Designing a minibinder against a Paenibacillus DUF2508 protein

A tryptophan, with its broad two-ring side chain, sits on the helical face of this target, a DUF2508 domain-containing protein from Paenibacillus. The sequence shown may be one domain of that protein, and a 93-residue minibinder is placed against it.

Target: MQKAALQEQREALAQDKQQLIGEIKKSHQEWIAAQAHFEFALDKDQIDYAIYALEAAEKRYEMLLKQAKQLQINLRDTAMQKEA

Starting binder: SRARLAEFIWRTLQSRPSILSDLADIVDEGDDELIEEVEREFVRIARNAVRLFFQGTGISDAAADQLADEMLANPPPSPEAAEARLEEFLAAN

All structures and outcomes here are a model's predictions, and none comes from an experiment. At the start, the binder's first helix runs along the target from Ile47 to Lys69, while its second covers target His28, Trp31 and Phe38. Every substitution is made in the binder, on the running best, and compared with that design.

1. What happens on changing leucine 5 to threonine? Predicted binding is reduced. Leu5, in the first helix, packs against target Phe38, Ile47 and Ile51, whereas threonine only grazes Ile51. A short, polar side chain probably covers this hydrophobic patch less well.

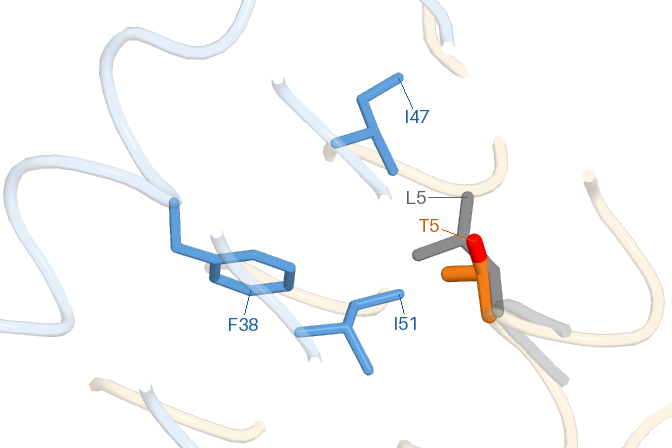
Leucine 5 to threonine beside target Phe38, Ile47 and Ile51, with the old side chain gray, the new one orange and target residues blue. Here and below, any dashes link polar atoms that lie close in one sampled model; the text follows the consensus of the predictions, so the two can differ.

2. How do arginine 4 to methionine, alanine 49 to lysine and leucine 52 to aspartate fare together? The modelled interface deteriorates. Met4 still touches target Ile51 but cannot form arginine's salt bridges to Asp48 and Glu55. In the second helix, Lys49 trades target Phe38 for a hydrogen bond to Gln35, and Asp52 gives up Phe38 and Ile47. Any of these losses could contribute.

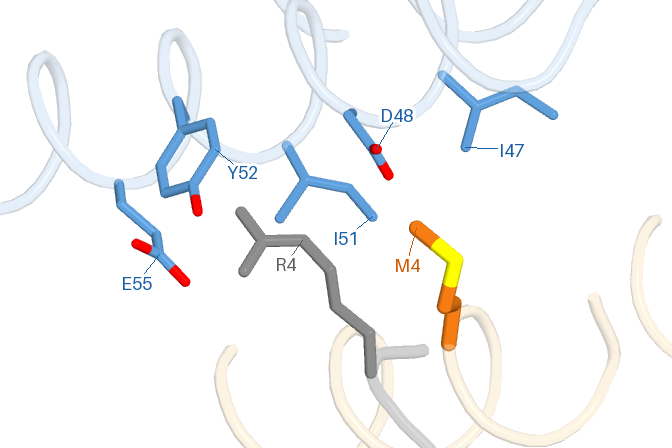
Arginine 4 to methionine near target Ile47, Asp48, Ile51 and Glu55.

3. What about arginine 4 to tryptophan, phenylalanine 8 to isoleucine and leucine 52 to methionine? The set is predicted to be deleterious. It removes Arg4's charge and the ring that Phe8 lays against target Phe38, Ile51, Leu54 and Glu55. The variant cannot be placed with confidence, so its contacts offer no explanation.

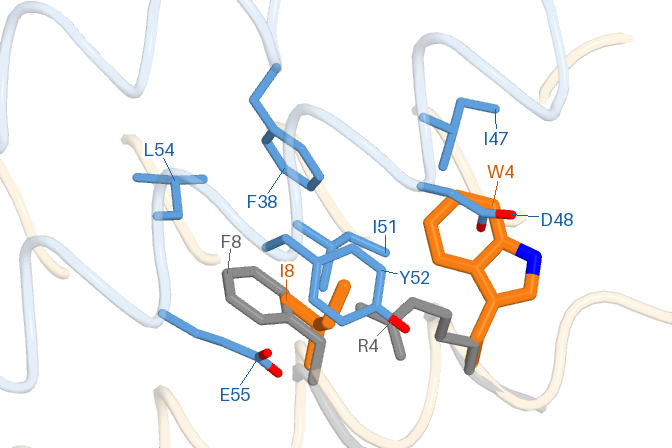
Arginine 4 to tryptophan and phenylalanine 8 to isoleucine, laid onto the earlier design's pose, near target Phe38, Asp48, Ile51 and Glu55.

4. Does changing arginine 11 to lysine matter? Predicted binding is essentially unchanged. Both positive side chains form a salt bridge from the first helix to target Glu55, although binder Arg4 loses its bridge to Asp48. The running best keeps arginine.

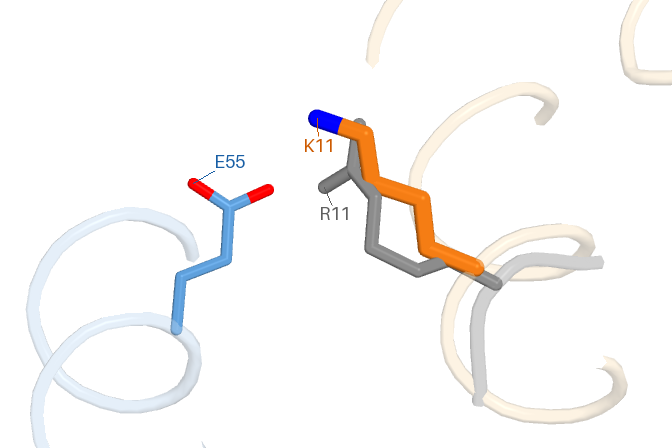
Arginine 11 to lysine beside target Glu55.

5. And arginine 44 to lysine, in the second helix? This is predicted to be neutral. Arginine only brushes target Ile32, Gln35 and Glu39, and lysine settles against Gln35 with no evident gain. It is not adopted.

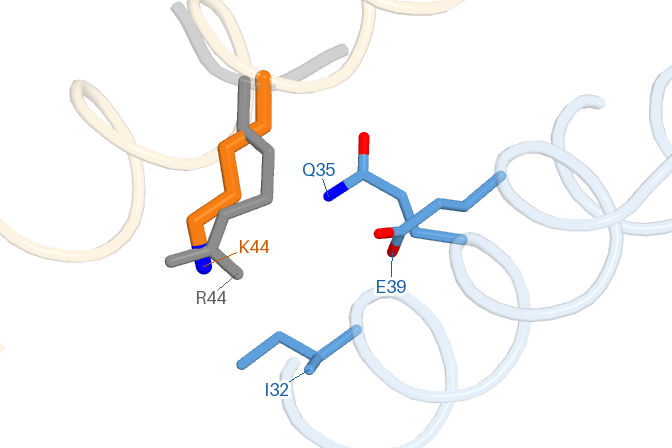
Arginine 44 to lysine near target Ile32, Gln35 and Glu39.

6. What follows from isoleucine 19 to tyrosine, aspartate 22 to tryptophan and leucine 52 to tryptophan? Together they are expected to hurt. Tyr19 and Trp52 keep much of the old packing and hydrogen-bond to the target backbone at Glu58 and Phe38, respectively. However, Trp22 gives up the salt bridge to target Lys69, and binder Ser15 loses its hydrogen bond to Glu58. The three rings' separate effects are unknown.

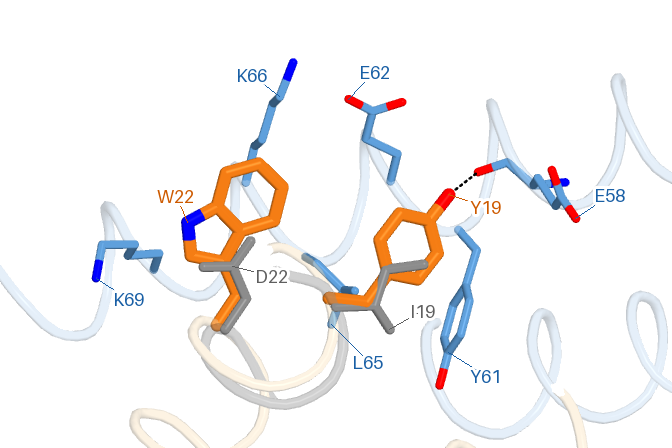
Isoleucine 19 to tyrosine and aspartate 22 to tryptophan near target Glu58, Tyr61, Leu65 and Lys69.

7. How does the second helix take leucine 34 to glutamate, valine 38 to asparagine and phenylalanine 42 to leucine? The combination is predicted to destabilize the complex. Glu34 loses target Lys25, Asn38 scarcely reaches His28, and Leu42 meets Ile32 where phenylalanine met Trp31. The binder shifts, perhaps because it has less hydrophobic surface to seat this helix.

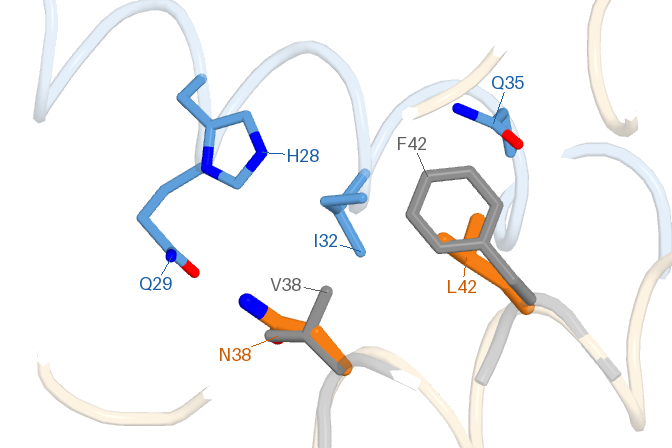
Valine 38 to asparagine and phenylalanine 42 to leucine, with the old binder laid onto the new pose, near target His28, Ile32 and Gln35.

8. What does serine 15 to tyrosine do? Predicted binding is improved. Serine offers one hydrogen bond from the first helix to target Glu58, while tyrosine lies against Glu58, Lys59 and Glu62. Charged side chains have nonpolar stems, and covering them with a ring plausibly outweighs the lost bond. Tyr15 enters the running best.

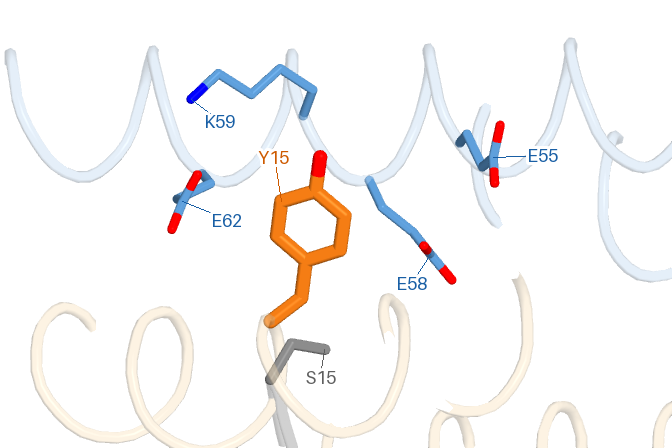
Serine 15 to tyrosine beside target Glu58, Lys59 and Glu62.

9. What comes of valine 38 to tryptophan? The modelled interface deteriorates sharply. Valine now rests on target Trp31 and Tyr61, and tryptophan keeps both and adds His28. Yet binder Ile19 loses Glu62 and Leu65, and Phe8 loses Glu55, suggesting that the extra bulk disturbs how the first helix sits.

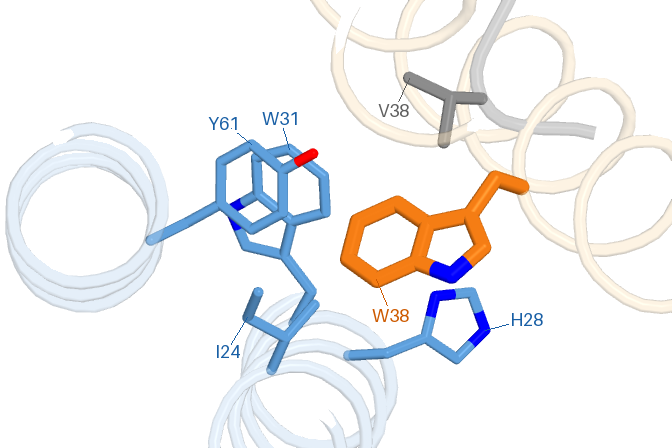
Valine 38 to tryptophan among target His28, Trp31 and Tyr61.

10. How does isoleucine 45 to threonine turn out? It is predicted to be deleterious. Isoleucine, in the second helix, packs against target Trp31 and Gln35, while threonine makes only a hydrogen bond to Gln35. That bond apparently cannot replace nonpolar contact with the tryptophan.

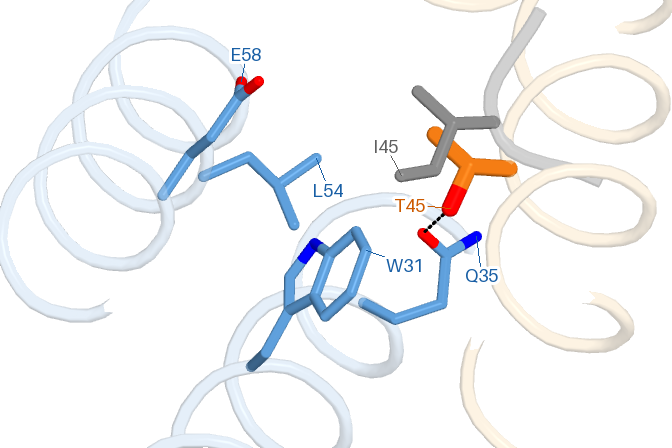
Isoleucine 45 to threonine beside target Trp31 and Gln35.

11. One turn along, what of asparagine 48 to valine? This is predicted to be beneficial. Asparagine touches target Phe38, and valine packs against both Phe38 and Glu39. A nonpolar side chain probably suits the aromatic ring better than an amide, which sheds water at a cost. Val48 joins Tyr15 in the running best.

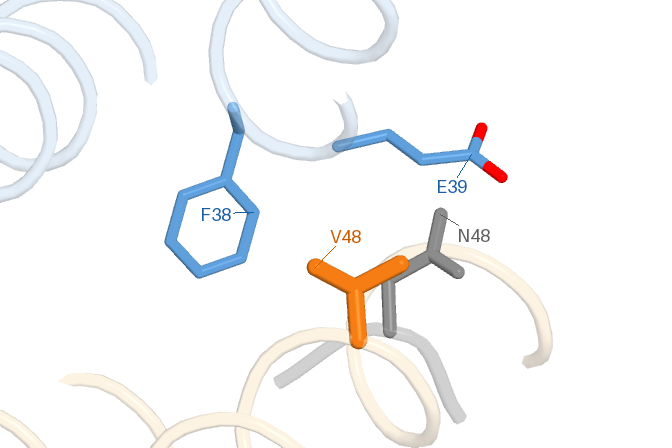
Asparagine 48 to valine beside target Phe38 and Glu39.

12. What results from leucine 34 to phenylalanine, glutamate 41 to aspartate and arginine 44 to histidine? Predicted binding is reduced. Phe34 makes fuller contact with target His28 and reaches Lys25, but Asp41 no longer touches Gln35. His44 makes hydrogen bonds to Gln35 and Glu39 in place of the salt bridge Arg44 now has with Glu39. The pose also moves, and no single cause can be isolated.

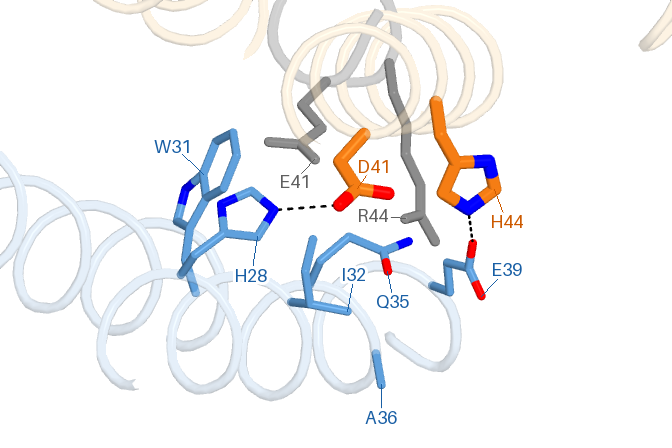
Glutamate 41 to aspartate and arginine 44 to histidine near target His28, Ile32, Gln35 and Glu39.

13. What does valine 27 to leucine do in the loop between the helices? It is expected to hurt badly. Valine touches target Leu75, whereas leucine meets Ile21. Farther away, binder Thr12 loses its hydrogen bond to Glu58 and Tyr15 loses Lys59, so a small change in the loop may alter the seating of the first helix.

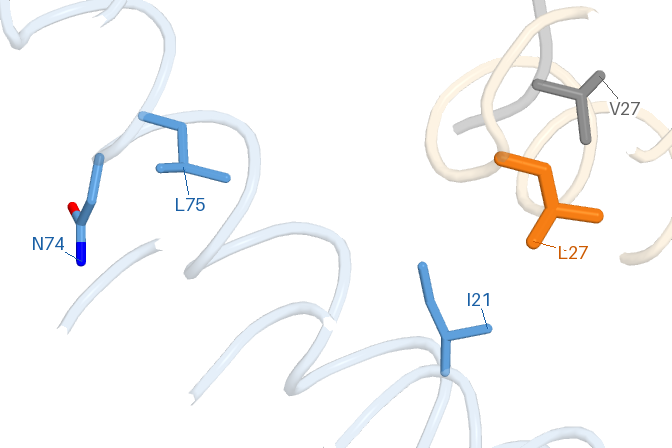
Valine 27 to leucine near target Ile21, Asn74 and Leu75.

14. What is the effect of leucine 52 to lysine? It is predicted to be neutral. Lysine's long stem preserves the packing against target Phe38 and Ile47, and its amino group bonds to the backbone of Phe38, Glu39 and Ala41. Those bonds may only repay the cost of taking a charge out of water. The running best stays as it is.

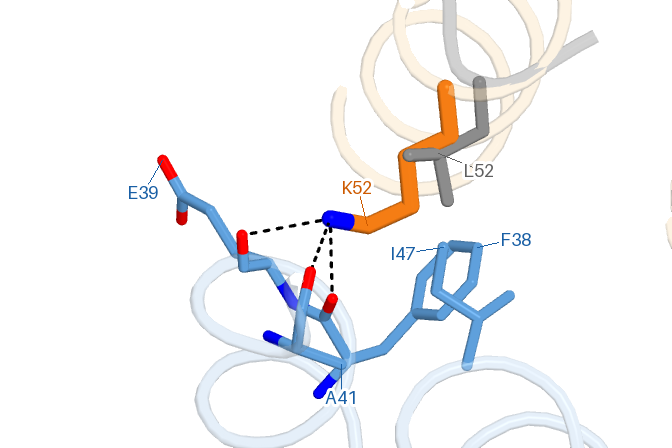
Leucine 52 to lysine beside target Phe38, Glu39, Ala41 and Ile47.

15. How do leucine 5 to lysine, glutamate 33 to glutamine and arginine 44 to lysine combine? They are predicted to destabilize the complex severely. Lys5 loses leucine's contact with target Ile51, position 33 has no lasting contact in either form, and Lys44 keeps the salt bridge to Glu39. Designs 1 and 5 make Lys5 the likeliest cause, though it is not tested alone.

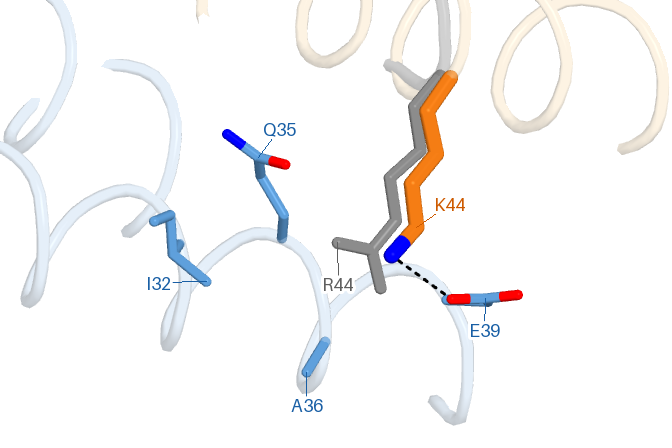
Arginine 44 to lysine near target Ile32, Gln35 and Glu39.

16. What does glutamate 41 to aspartate do by itself? Predicted binding is greatly reduced. Aspartate keeps the hydrogen bond to target His28 but trades Gln35 for Trp31, while binder Thr12 loses Glu58 and Tyr15 loses Lys59. Holding His28 with a shorter side chain may pull the binder out of position. The loss is milder in design 12, so the accompanying residues seem to matter.

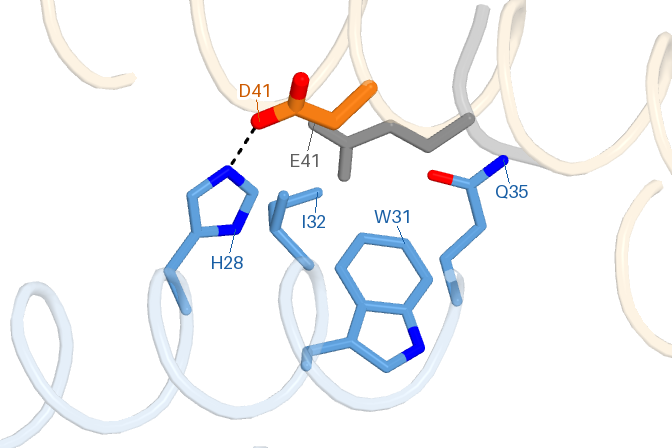
Glutamate 41 to aspartate among target His28, Trp31, Ile32 and Gln35.

17. What happens with aspartate 22 to threonine, isoleucine 26 to leucine and leucine 52 to lysine? The modelled interface improves. Thr22 exchanges a salt bridge to target Lys69 for packing against Leu65, Lys66 and Lys69. Leu26 adds Leu65 while keeping Ala68, Lys69 and a backbone hydrogen bond with Leu75. Lys52 repeats its contacts from design 14, where it is neutral, so the gain probably involves position 22, position 26 or both. All three enter the running best.

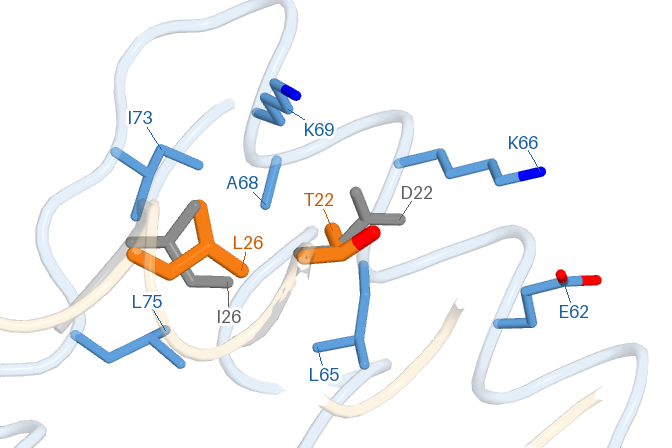
Isoleucine 26 to leucine and aspartate 22 to threonine near target Leu65, Lys66, Ala68, Lys69 and Leu75.

18. How does valine 38 to methionine fare? It is expected to hurt. Valine here touches only target Trp31, while methionine also reaches His28 and Tyr61. The added contacts do not explain the loss, but as with tryptophan, a larger side chain may crowd this spot. Valine stays.

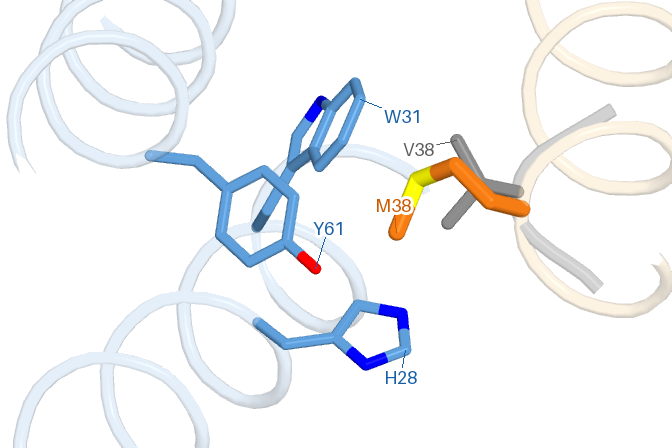
Valine 38 to methionine among target His28, Trp31 and Tyr61.

Design 17 is the best overall, carrying Tyr15, Thr22, Leu26, Val48 and Lys52. Its interface is modelled with confidence, and its predicted binding is greatly improved over the start.

Final binder: SRARLAEFIWRTLQYRPSILSTLADLVDEGDDELIEEVEREFVRIARVAVRKFFQGTGISDAAADQLADEMLANPPPSPEAAEARLEEFLAAN

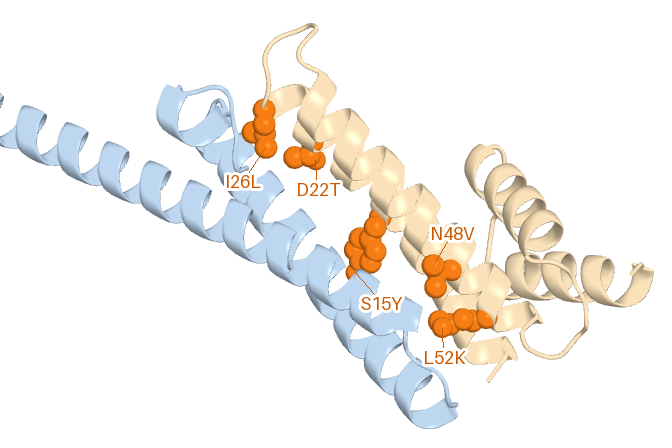
The whole final complex, with the target pale blue, the binder pale orange and side chains that differ from the start as orange spheres.

What does this target want from a binder? The predictions favor nonpolar cover for its hydrophobic residues: binder Leu5, Phe8 and Val48 around target Phe38 and Ile51, and binder Val38, Phe42 and Ile45 against target Trp31. They also favor an aromatic ring at binder position 15, across target Glu58, Lys59 and Glu62, and, as a pair, Thr22 and Leu26 near target Leu65 and Lys69.

Among charged contacts, the best model keeps binder Arg4 against target Asp48 and Glu55, and the full reach of binder Glu41 at His28. Binder position 11 accepts arginine or lysine, and position 52 accepts leucine or lysine. The predictions argue against polar side chains at binder positions 5 and 45, a shorter acid at 41, and enlarging the valines at 27 and 38, even when the larger residue touches more of the target.